Design review of a minibinder against a BrnT family toxin

The target was a BrnT family toxin from a Chloroflexota bacterium, possibly a single domain of it.

Target sequence: MEFEWDGNKRRINLQKHGLDFADAYQAFTKDAFIIADDREDYGEDRYILLGPMRERIVVIVFTVRDDVIRVISMRQANKRERKSYVQRRYGTNR

Starting binder sequence: MSEEDKRIAQEAARKLGAKTLADLLRAFKDIQRRLGFDSAAGLEDLPPVTFDEFLEAIREGEQ

A model of the two together, with the target as the first chain:
């Protein structure tokens, strides 16, 4: 599993969100949830990952070509997204 | 994951000829739709099957 990104987007994302695309690999584990982003025809398949990275839960938008993940954006999960993650991951009753 | 869900996942992967990560994620997208999951709802409703569970089911179905 290899990772790539646009260097300008990496710099902008780090300035805006304090998160470096180079660290994105840490969230691609069995503890993450992935959904397809089917809202638009982007010309290639896009996906959204919700998963833990160190002491935070992050949201990563990415595409894939063959075995290479291209990171498009990375941000911290909001309160509702974190609640959803905890409930699904740890199985609290609702 | 139910045994029926595993069978559906294995069939979807075989039909696509899944060999790369890109292929596997496309198959995963297809199984989520078959299970009734609407990805357009965002991250507040998470899918019934994780990608790792999907991969495990495929591995179990290989001979």
């Amino acid at each position: 599993m290899e990772f790539e990104w646009d260097g300008n987007k990496r710099r902008i994302n780090l300035q805006k969100h304090g998160l470096d695309f180079a660290d994105a690999y840490q969230a691609f584990t069995k503890d993450a949830f992935i959904i397809a982003d089917d809202r638009e025809d982007y010309g290639e398949d896009r996906y959204i990952l919700l998963g833990p990275m160190r002491e935070r839960i992050v949201v990563i938008v990415f595409t894939v070509r063959d075995d290479v993940i291209r990171v498009i954006s990375m941000r911290q999960a909001n309160k509702r997204e974190r609640k959803s993650y905890v409930q699904r991951r740890y199985g609290t009753n609702r | 994951m139910s045994e029926e869900d595993k069978r559906i996942a294995q069939e979807a992967a075989r039909k696509l000829g899944a060999k790369t990560l890109a292929d596997l994620l496309r198959a995963f997208k297809d199984i989520q739709r078959r299970l009734g999951f609407d990805s357009a709802a965002g991250l507040e409703d998470l899918p019934p099957v994780t990608f790792d569970e999907f991969l495990e089911a495929i591995r179990e179905g290989e001979q």

All structures here were computer models of the complex, and all binding outcomes were predictions drawn from them, not measurements.

The first mutant changed the binder's Arg26 to Lys and Ile31 to Phe. Both sat in the second helix, where Arg26 formed a salt bridge with target Asp45 and Ile31 had no stable contact. Binding-wise, this mutant was predicted to be greatly improved, and it became the parent. Lys26 kept the salt bridge and added a hydrogen bond from its backbone to target Tyr47, while binder Lys29 lost its pairing with Asp45. Phe31 stayed off the target. The contacts hardly explained so large a gain, and neither swap could be credited alone.

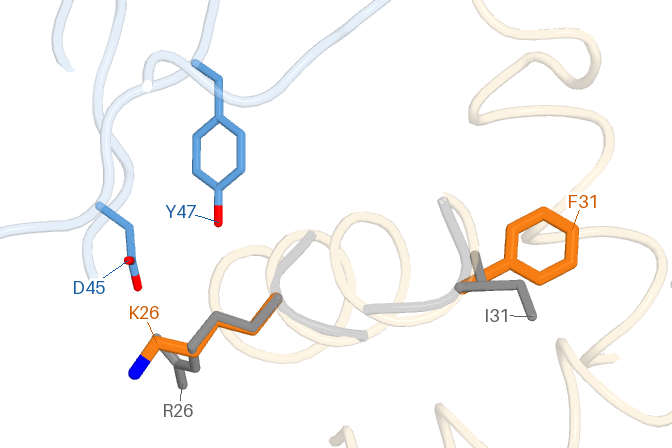
Arg26 to Lys and Ile31 to Phe with target Asp45 and Tyr47, showing old side chains in gray, new ones in orange and target residues in blue. Here and below, any dashes link polar atoms that lie close in one sampled model; the text counts only contacts that most of the models share.

The next mutant combined Leu16 to Ala, Phe37 to Trp, Ala40 to Asp and Gly61 to Glu. Only Phe37, in the binder's long loop, had touched the target, at Ile35. With these swaps introduced, binding was predicted to weaken. Trp37 still lay against Ile35 and the others made no lasting contact, so the interface offered no explanation. Shortening Leu16 may have loosened the binder's own fold.

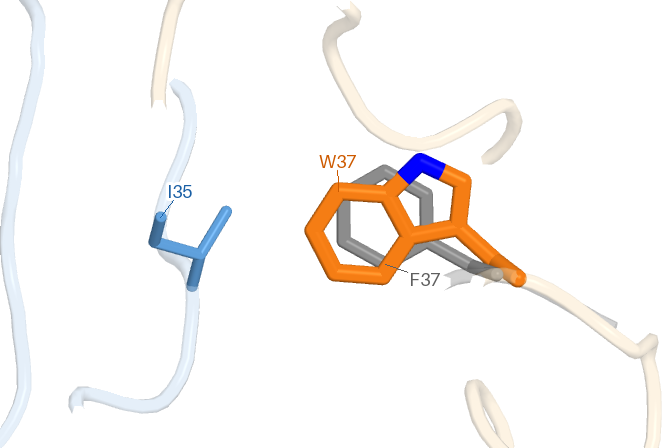
Phe37 to Trp beside target Ile35.

Leu46 to Gln and Pro47 to Tyr altered the same loop. Leu46 had packed against target Phe33, Leu50, Ser84 and Arg88, and Pro47 against Phe33 and Ile35. Predicted affinity fell far below the parent's. Gln46 touched only Ile35 and Arg88, while Tyr47 grazed Arg88 without the proline's backbone hydrogen bond to it. A polar amide and a bulky ring probably fitted this largely hydrophobic patch poorly.

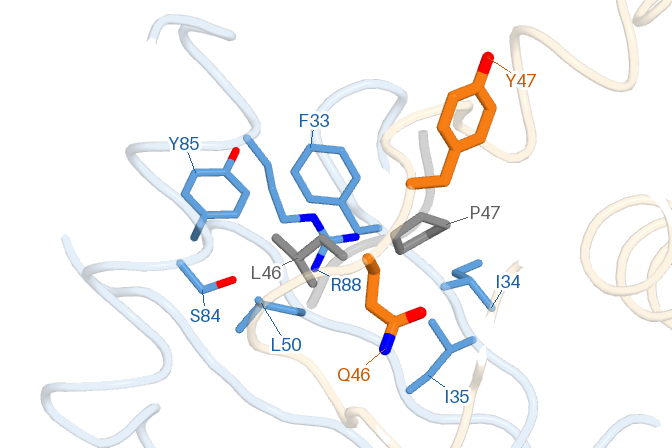
Leu46 to Gln and Pro47 to Tyr with target Phe33, Ile35, Leu50 and Arg88.

Another mutant carried Phe28 to Trp, Gln32 to Ser, Glu44 to Thr and Phe51 to Tyr. Both phenylalanines had rested on target Ile34, Gln32 had hydrogen-bonded to its backbone, and Glu44 had contacted target Arg80 and Ser84. Here the swaps lowered predicted binding. Trp28 traded packing for a hydrogen bond to the Ile34 backbone, Ser32 made no contact, and Thr44 lost the bond to Ser84. Tyr51 stayed on Ile34, but binder Leu25 left it. Thinner coverage of Ile34 was one plausible cause.

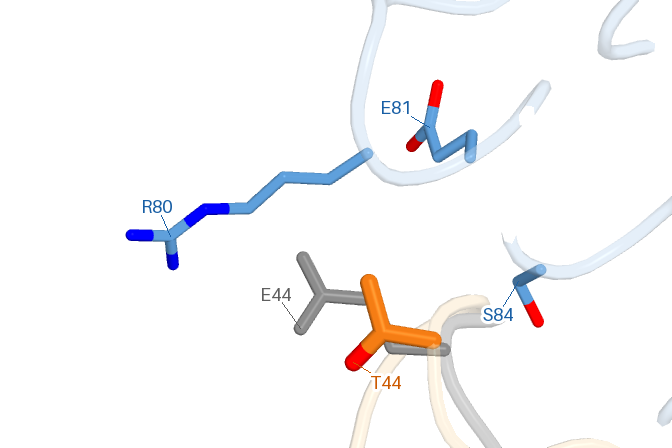
Glu44 to Thr near target Arg80, Glu81 and Ser84.

Lys26 to Gln was paired with Pro47 to Phe, replacing the binder's partner for target Asp45 and the ring seated on target Phe33 and Ile35. Binding-wise, the modeled mutant was impaired. Neutral Gln26 lost the salt bridge, although binder Lys29 took it up, and Phe47 only brushed Phe33. Since the charge pair was replaced, the lost proline contacts seemed the likelier cause.

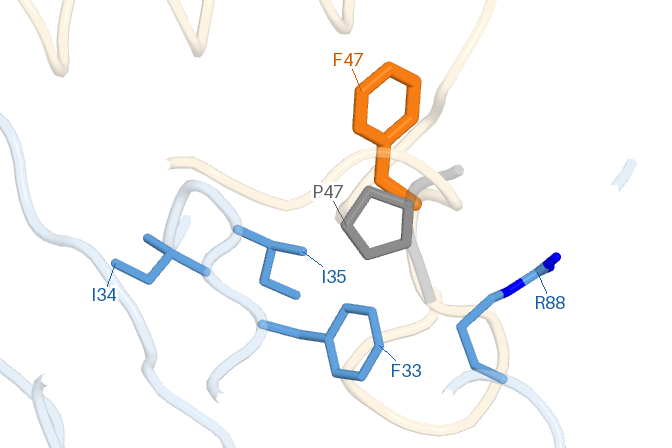
Pro47 to Phe with target Phe33, Ile34, Ile35 and Arg88.

Leu25 to Ala, Leu43 to Asp, Glu44 to Lys and Phe51 to Met came together. Leu25 had packed on target Ile34, Tyr47 and Val64, and Leu43 among target Ile35, Ile48, Leu50, Val59 and Glu81. Glu44 had lain against target Arg80, and Phe51 against Ile34. With these swaps, binding was expected to weaken sharply. The model gave no reliable placement of the binder, so new contacts could not be read. Putting a carboxylate in a hydrophobic pocket and truncating Leu25 were both plausible causes.

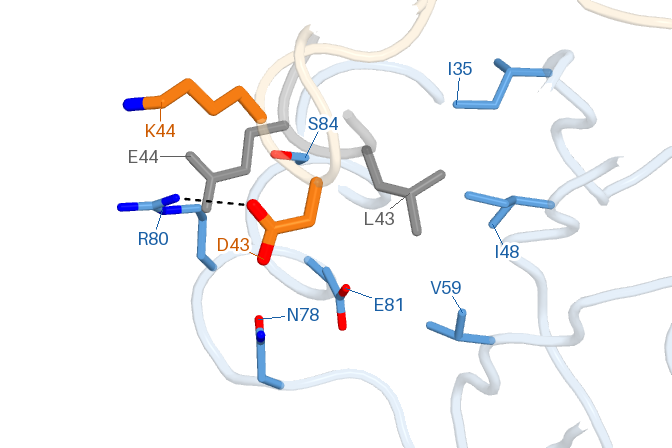
Leu43 to Asp and Glu44 to Lys with target Ile35, Ile48, Val59, Arg80 and Glu81.

Pro47 to Tyr was then tried alone, at the loop position that touched target Phe33, Ile35 and Arg88. Computed affinity was diminished relative to the parent. The tyrosine skimmed Phe33 and Arg88, losing the Ile35 packing and the backbone hydrogen bond. Proline probably offered both a compact fit and a fixed loop shape. The drop was smaller than when Leu46 to Gln accompanied this swap, suggesting that the leucine mattered too.

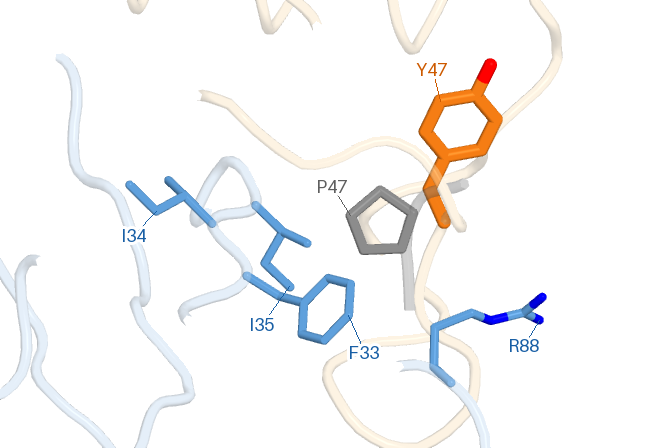
Pro47 to Tyr with target Phe33, Ile34, Ile35 and Arg88.

The next mutant joined Thr20 to Lys, Leu21 to His, Gln32 to Phe and Pro47 to Gln. Thr20 had touched target Asp66, and Leu21 had packed on target Val64 and Ile69 while its backbone bonded to Asp66 and Asp67. Gln32 had bonded to target Ile34, and Pro47 had sat on Phe33 and Ile35. Here the swaps cut predicted binding severely. No trustworthy binding arrangement emerged, perhaps because several separate anchors were disturbed at once.

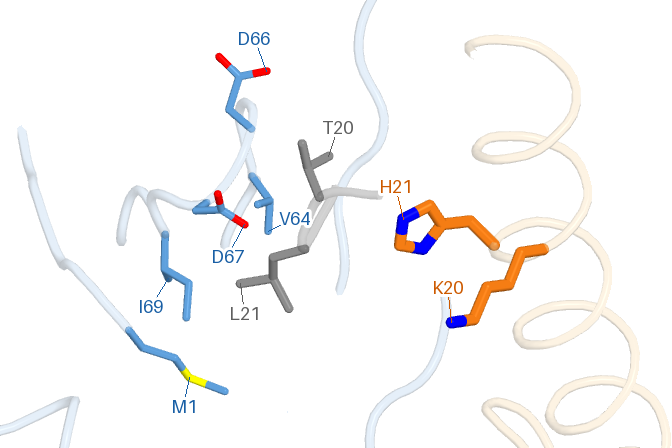
Leu21 to His and Thr20 to Lys, laid onto the parent's pose, with target Met1, Val64, Asp66, Asp67 and Ile69.

Asp30 to Glu changed a residue in the binder's second helix that had no regular contact with the target. Binding-wise, the mutant was predicted to be essentially unchanged, and the parent was kept. Glu30 also stayed clear of the target, so a slightly longer acid probably made little difference.

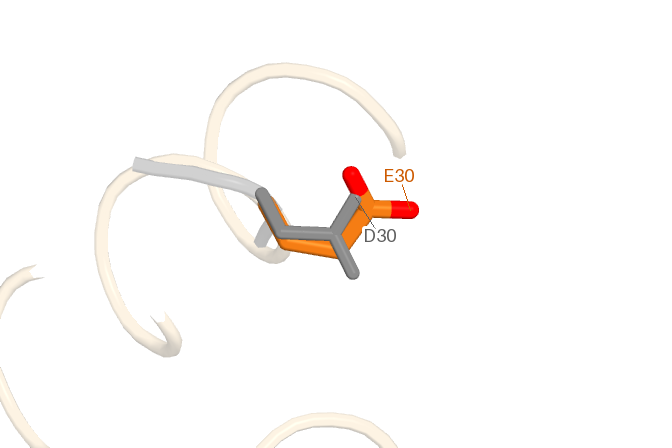
Asp30 to Glu, with no target residue close enough to draw.

That swap reappeared alongside Phe28 to Tyr, Lys29 to Leu and Glu44 to Ala. Phe28 had packed on target Ile34, Lys29 had touched target Ala36 and paired with Asp38, and Glu44 had contacted target Arg80 and Ser84. With all four introduced, binding was predicted to improve, and this mutant became the parent. Leu29 gave up the salt bridge but packed on target Ile35, Ala36 and Tyr47. Tyr28 stayed on Ile34, and Ala44 kept only the backbone bond to Ser84. Elsewhere, binder Leu21 reached target Met1, Leu25 reached target Phe62, and binder Asp45 paired with target Arg88. Broader hydrophobic packing was a likely reason, though Leu29 was never tested alone.

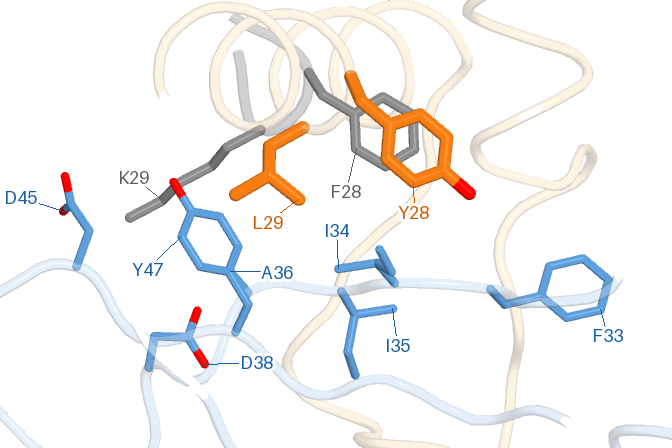
Lys29 to Leu and Phe28 to Tyr with target Ile34, Ile35, Ala36, Asp38 and Tyr47.

Lys26 to Glu and Pro47 to Lys revisited the binder residues facing target Asp45 and the Phe33 and Ile35 patch, respectively. Predicted affinity dropped far below the new parent's. Glu26 packed on and hydrogen-bonded to target Tyr47, but brought negative charge close to target Asp45. Lys47 scarcely reached Phe33, and binder Leu46 lost target Ser84 and Tyr85. Repulsion and a displaced loop may both have contributed.

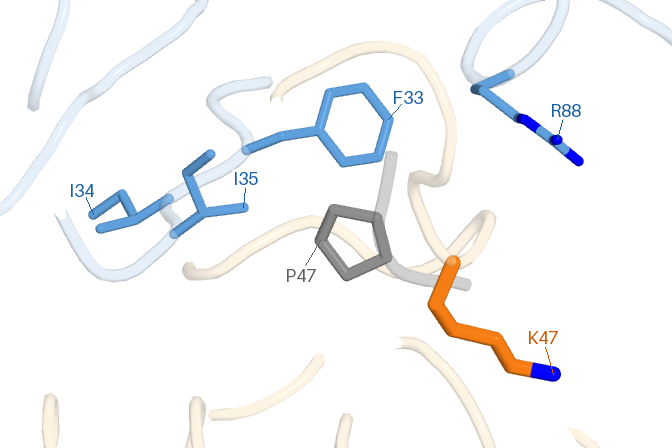
Pro47 to Lys with target Phe33, Ile34, Ile35 and Arg88.

Thr20 to Val changed the residue just before the binder's second helix, which had rested on target Asp66. Here one swap lowered predicted binding sharply. Val20 merely grazed target Asp67, and binder Leu21 and Ala22 both lost their backbone hydrogen bonds to the Asp66 backbone. Valine matches threonine in shape but lacks its hydroxyl, which probably capped the helix and held its first turn in position for those bonds.

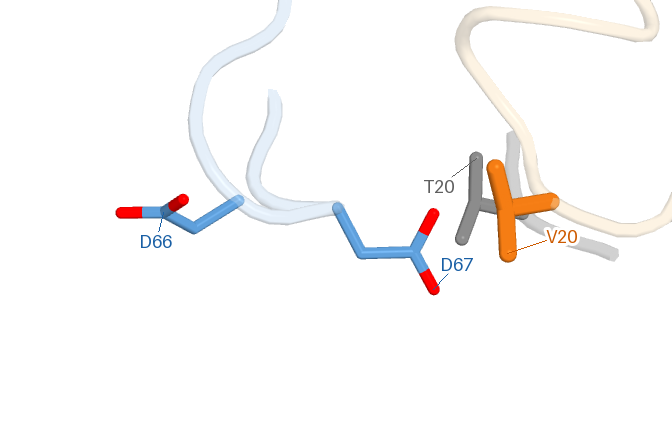
Thr20 to Val beside target Asp66 and Asp67.

Ala40 to Ser altered a binder loop residue with no persistent target contact. Binding-wise, the mutant was predicted to be improved, and it became the parent. Ser40 made no contact either. Binder Asp52 gained a hydrogen bond to the backbone of target Asp31, despite their like charges, while binder Leu43 and Thr50 each lost a hydrogen bond. These mixed shifts did not explain the gain, which may have come through the loop's shape.

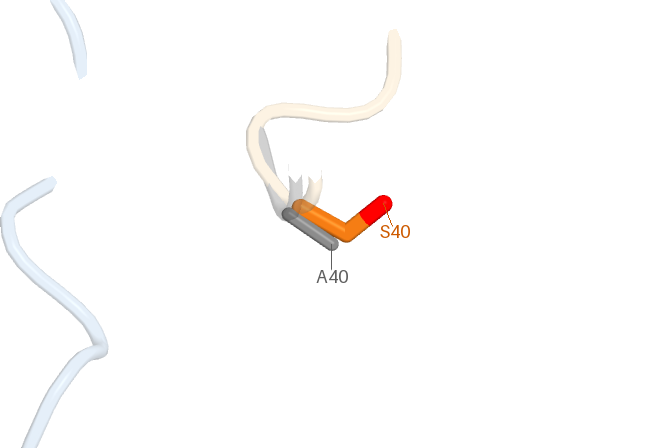
Ala40 to Ser, with no target residue close enough to draw.

Leu21 to Val was combined with Phe37 to Lys. Leu21 had packed on target Met1, Val64 and Ile69, and Phe37 on target Ile35. With these swaps, binding was expected to stay about the same, and the parent was kept. Val21 preserved the packing and backbone bonds and also touched target Asp67. Lys37 still lay on Ile35, presumably through its aliphatic stem. Both positions appeared to tolerate another side chain with some nonpolar surface.

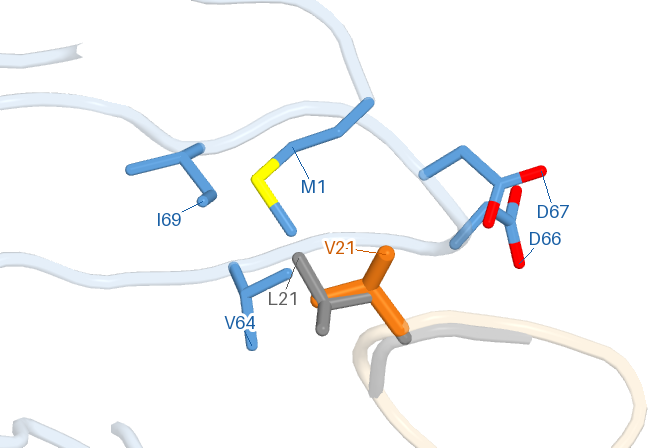
Leu21 to Val with target Met1, Val64, Asp66, Asp67 and Ile69.

Pro47 to Leu replaced the loop ring that sat on target Phe33 and Ile35 and bonded through its backbone to Arg88. Computed affinity was greatly diminished against the parent. Leu47 kept only a glancing contact with Phe33, binder Leu46 lost target Leu50 and Ser84, and binder Phe37 left Ile35. Hydrophobicity alone was apparently not enough, and proline's constrained backbone probably positioned its neighbors.

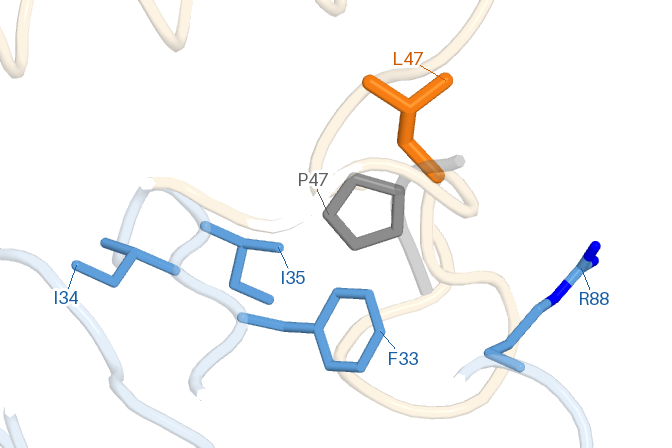
Pro47 to Leu with target Phe33, Ile34, Ile35 and Arg88.

Tyr28 to Arg changed a residue in the second helix that packed on target Ile34. Here the swap lowered predicted binding steeply. Arg28 hardly met Ile34, binder Thr50 lost target Ala32 and Arg89, and binder Phe51 lost its backbone bond to Ala32. The aromatic ring probably both covered the isoleucine and supported the start of the binder's third helix, which a flexible charged chain could not do.

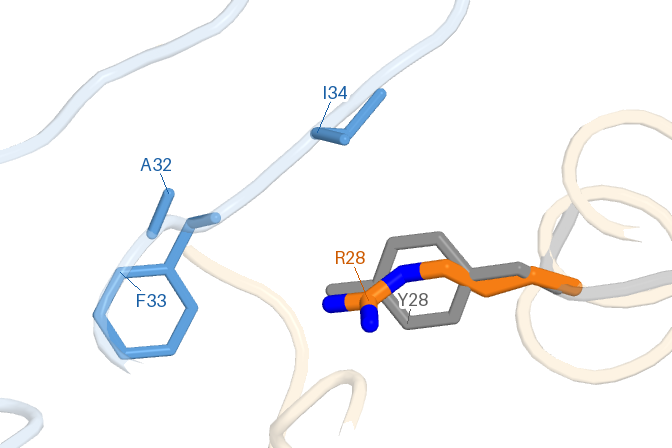
Tyr28 to Arg with target Ala32, Phe33 and Ile34.

Another mutant carried Phe37 to Gln, Leu43 to Ile, Ala44 to Arg and Glu53 to Lys. Phe37 had touched target Ile35, Leu43 had filled the pocket beside it, Ala44 had bonded to target Ser84, and Glu53 had paired with target Arg89. Binding-wise, the mutant was predicted to be impaired. Gln37 and Lys53 made no stable contact, Ile43 lost Ile35 and Leu50, and Arg44 placed positive charge near target Arg80. Poorer packing and mismatched charges could each have contributed.

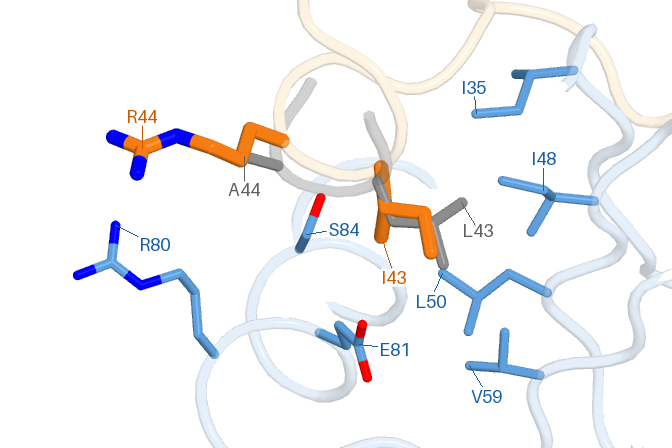
Leu43 to Ile and Ala44 to Arg with target Ile35, Ile48, Leu50, Val59, Arg80 and Ser84.

The best design overall was the Ala40 to Ser mutant, which also carried Lys26, Tyr28, Leu29, Glu30, Phe31 and Ala44 from earlier parents. Its interface was modeled with confidence, and it was predicted to bind far better than the starting design.

Its sequence was: MSEEDKRIAQEAARKLGAKTLADLLKAYLEFQRRLGFDSSAGLADLPPVTFDEFLEAIREGEQ

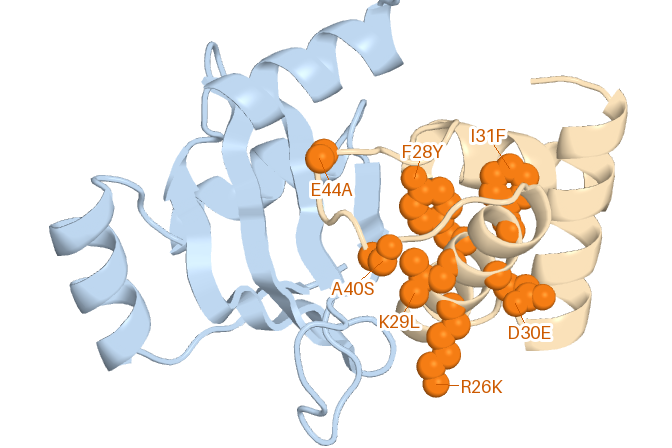
The final complex, with the target in pale blue, the binder in pale orange and side chains that differ from the start as orange spheres.

The predictions favored a binder that covered the target's hydrophobic strand from Phe33 to Ala36 on both sides. On the helix side, that meant Phe or Tyr at binder position 28 over target Ile34, leucines at 25 and 29, and Leu or Val at 21 against target Val64 and Ile69. On the loop side, it meant Leu43 in the pocket around target Ile35, Ile48, Leu50 and Val59, with Leu46 and Pro47 on target Phe33. Single swaps gave the firmest support to Thr20, Pro47 and the aromatic ring at 28, while the leucines were judged only in combinations.

Around that core, the models favored Lys26 facing target Asp45, and binder acids at 45 and 53 facing target Arg88 and Arg89. Ser40 helped without a direct contact, and position 30 accepted either acid. They argued against replacing Pro47, removing the hydroxyl at 20, putting polar or charged groups on the hydrophobic anchors, and setting like charges beside target Asp45 or Arg80.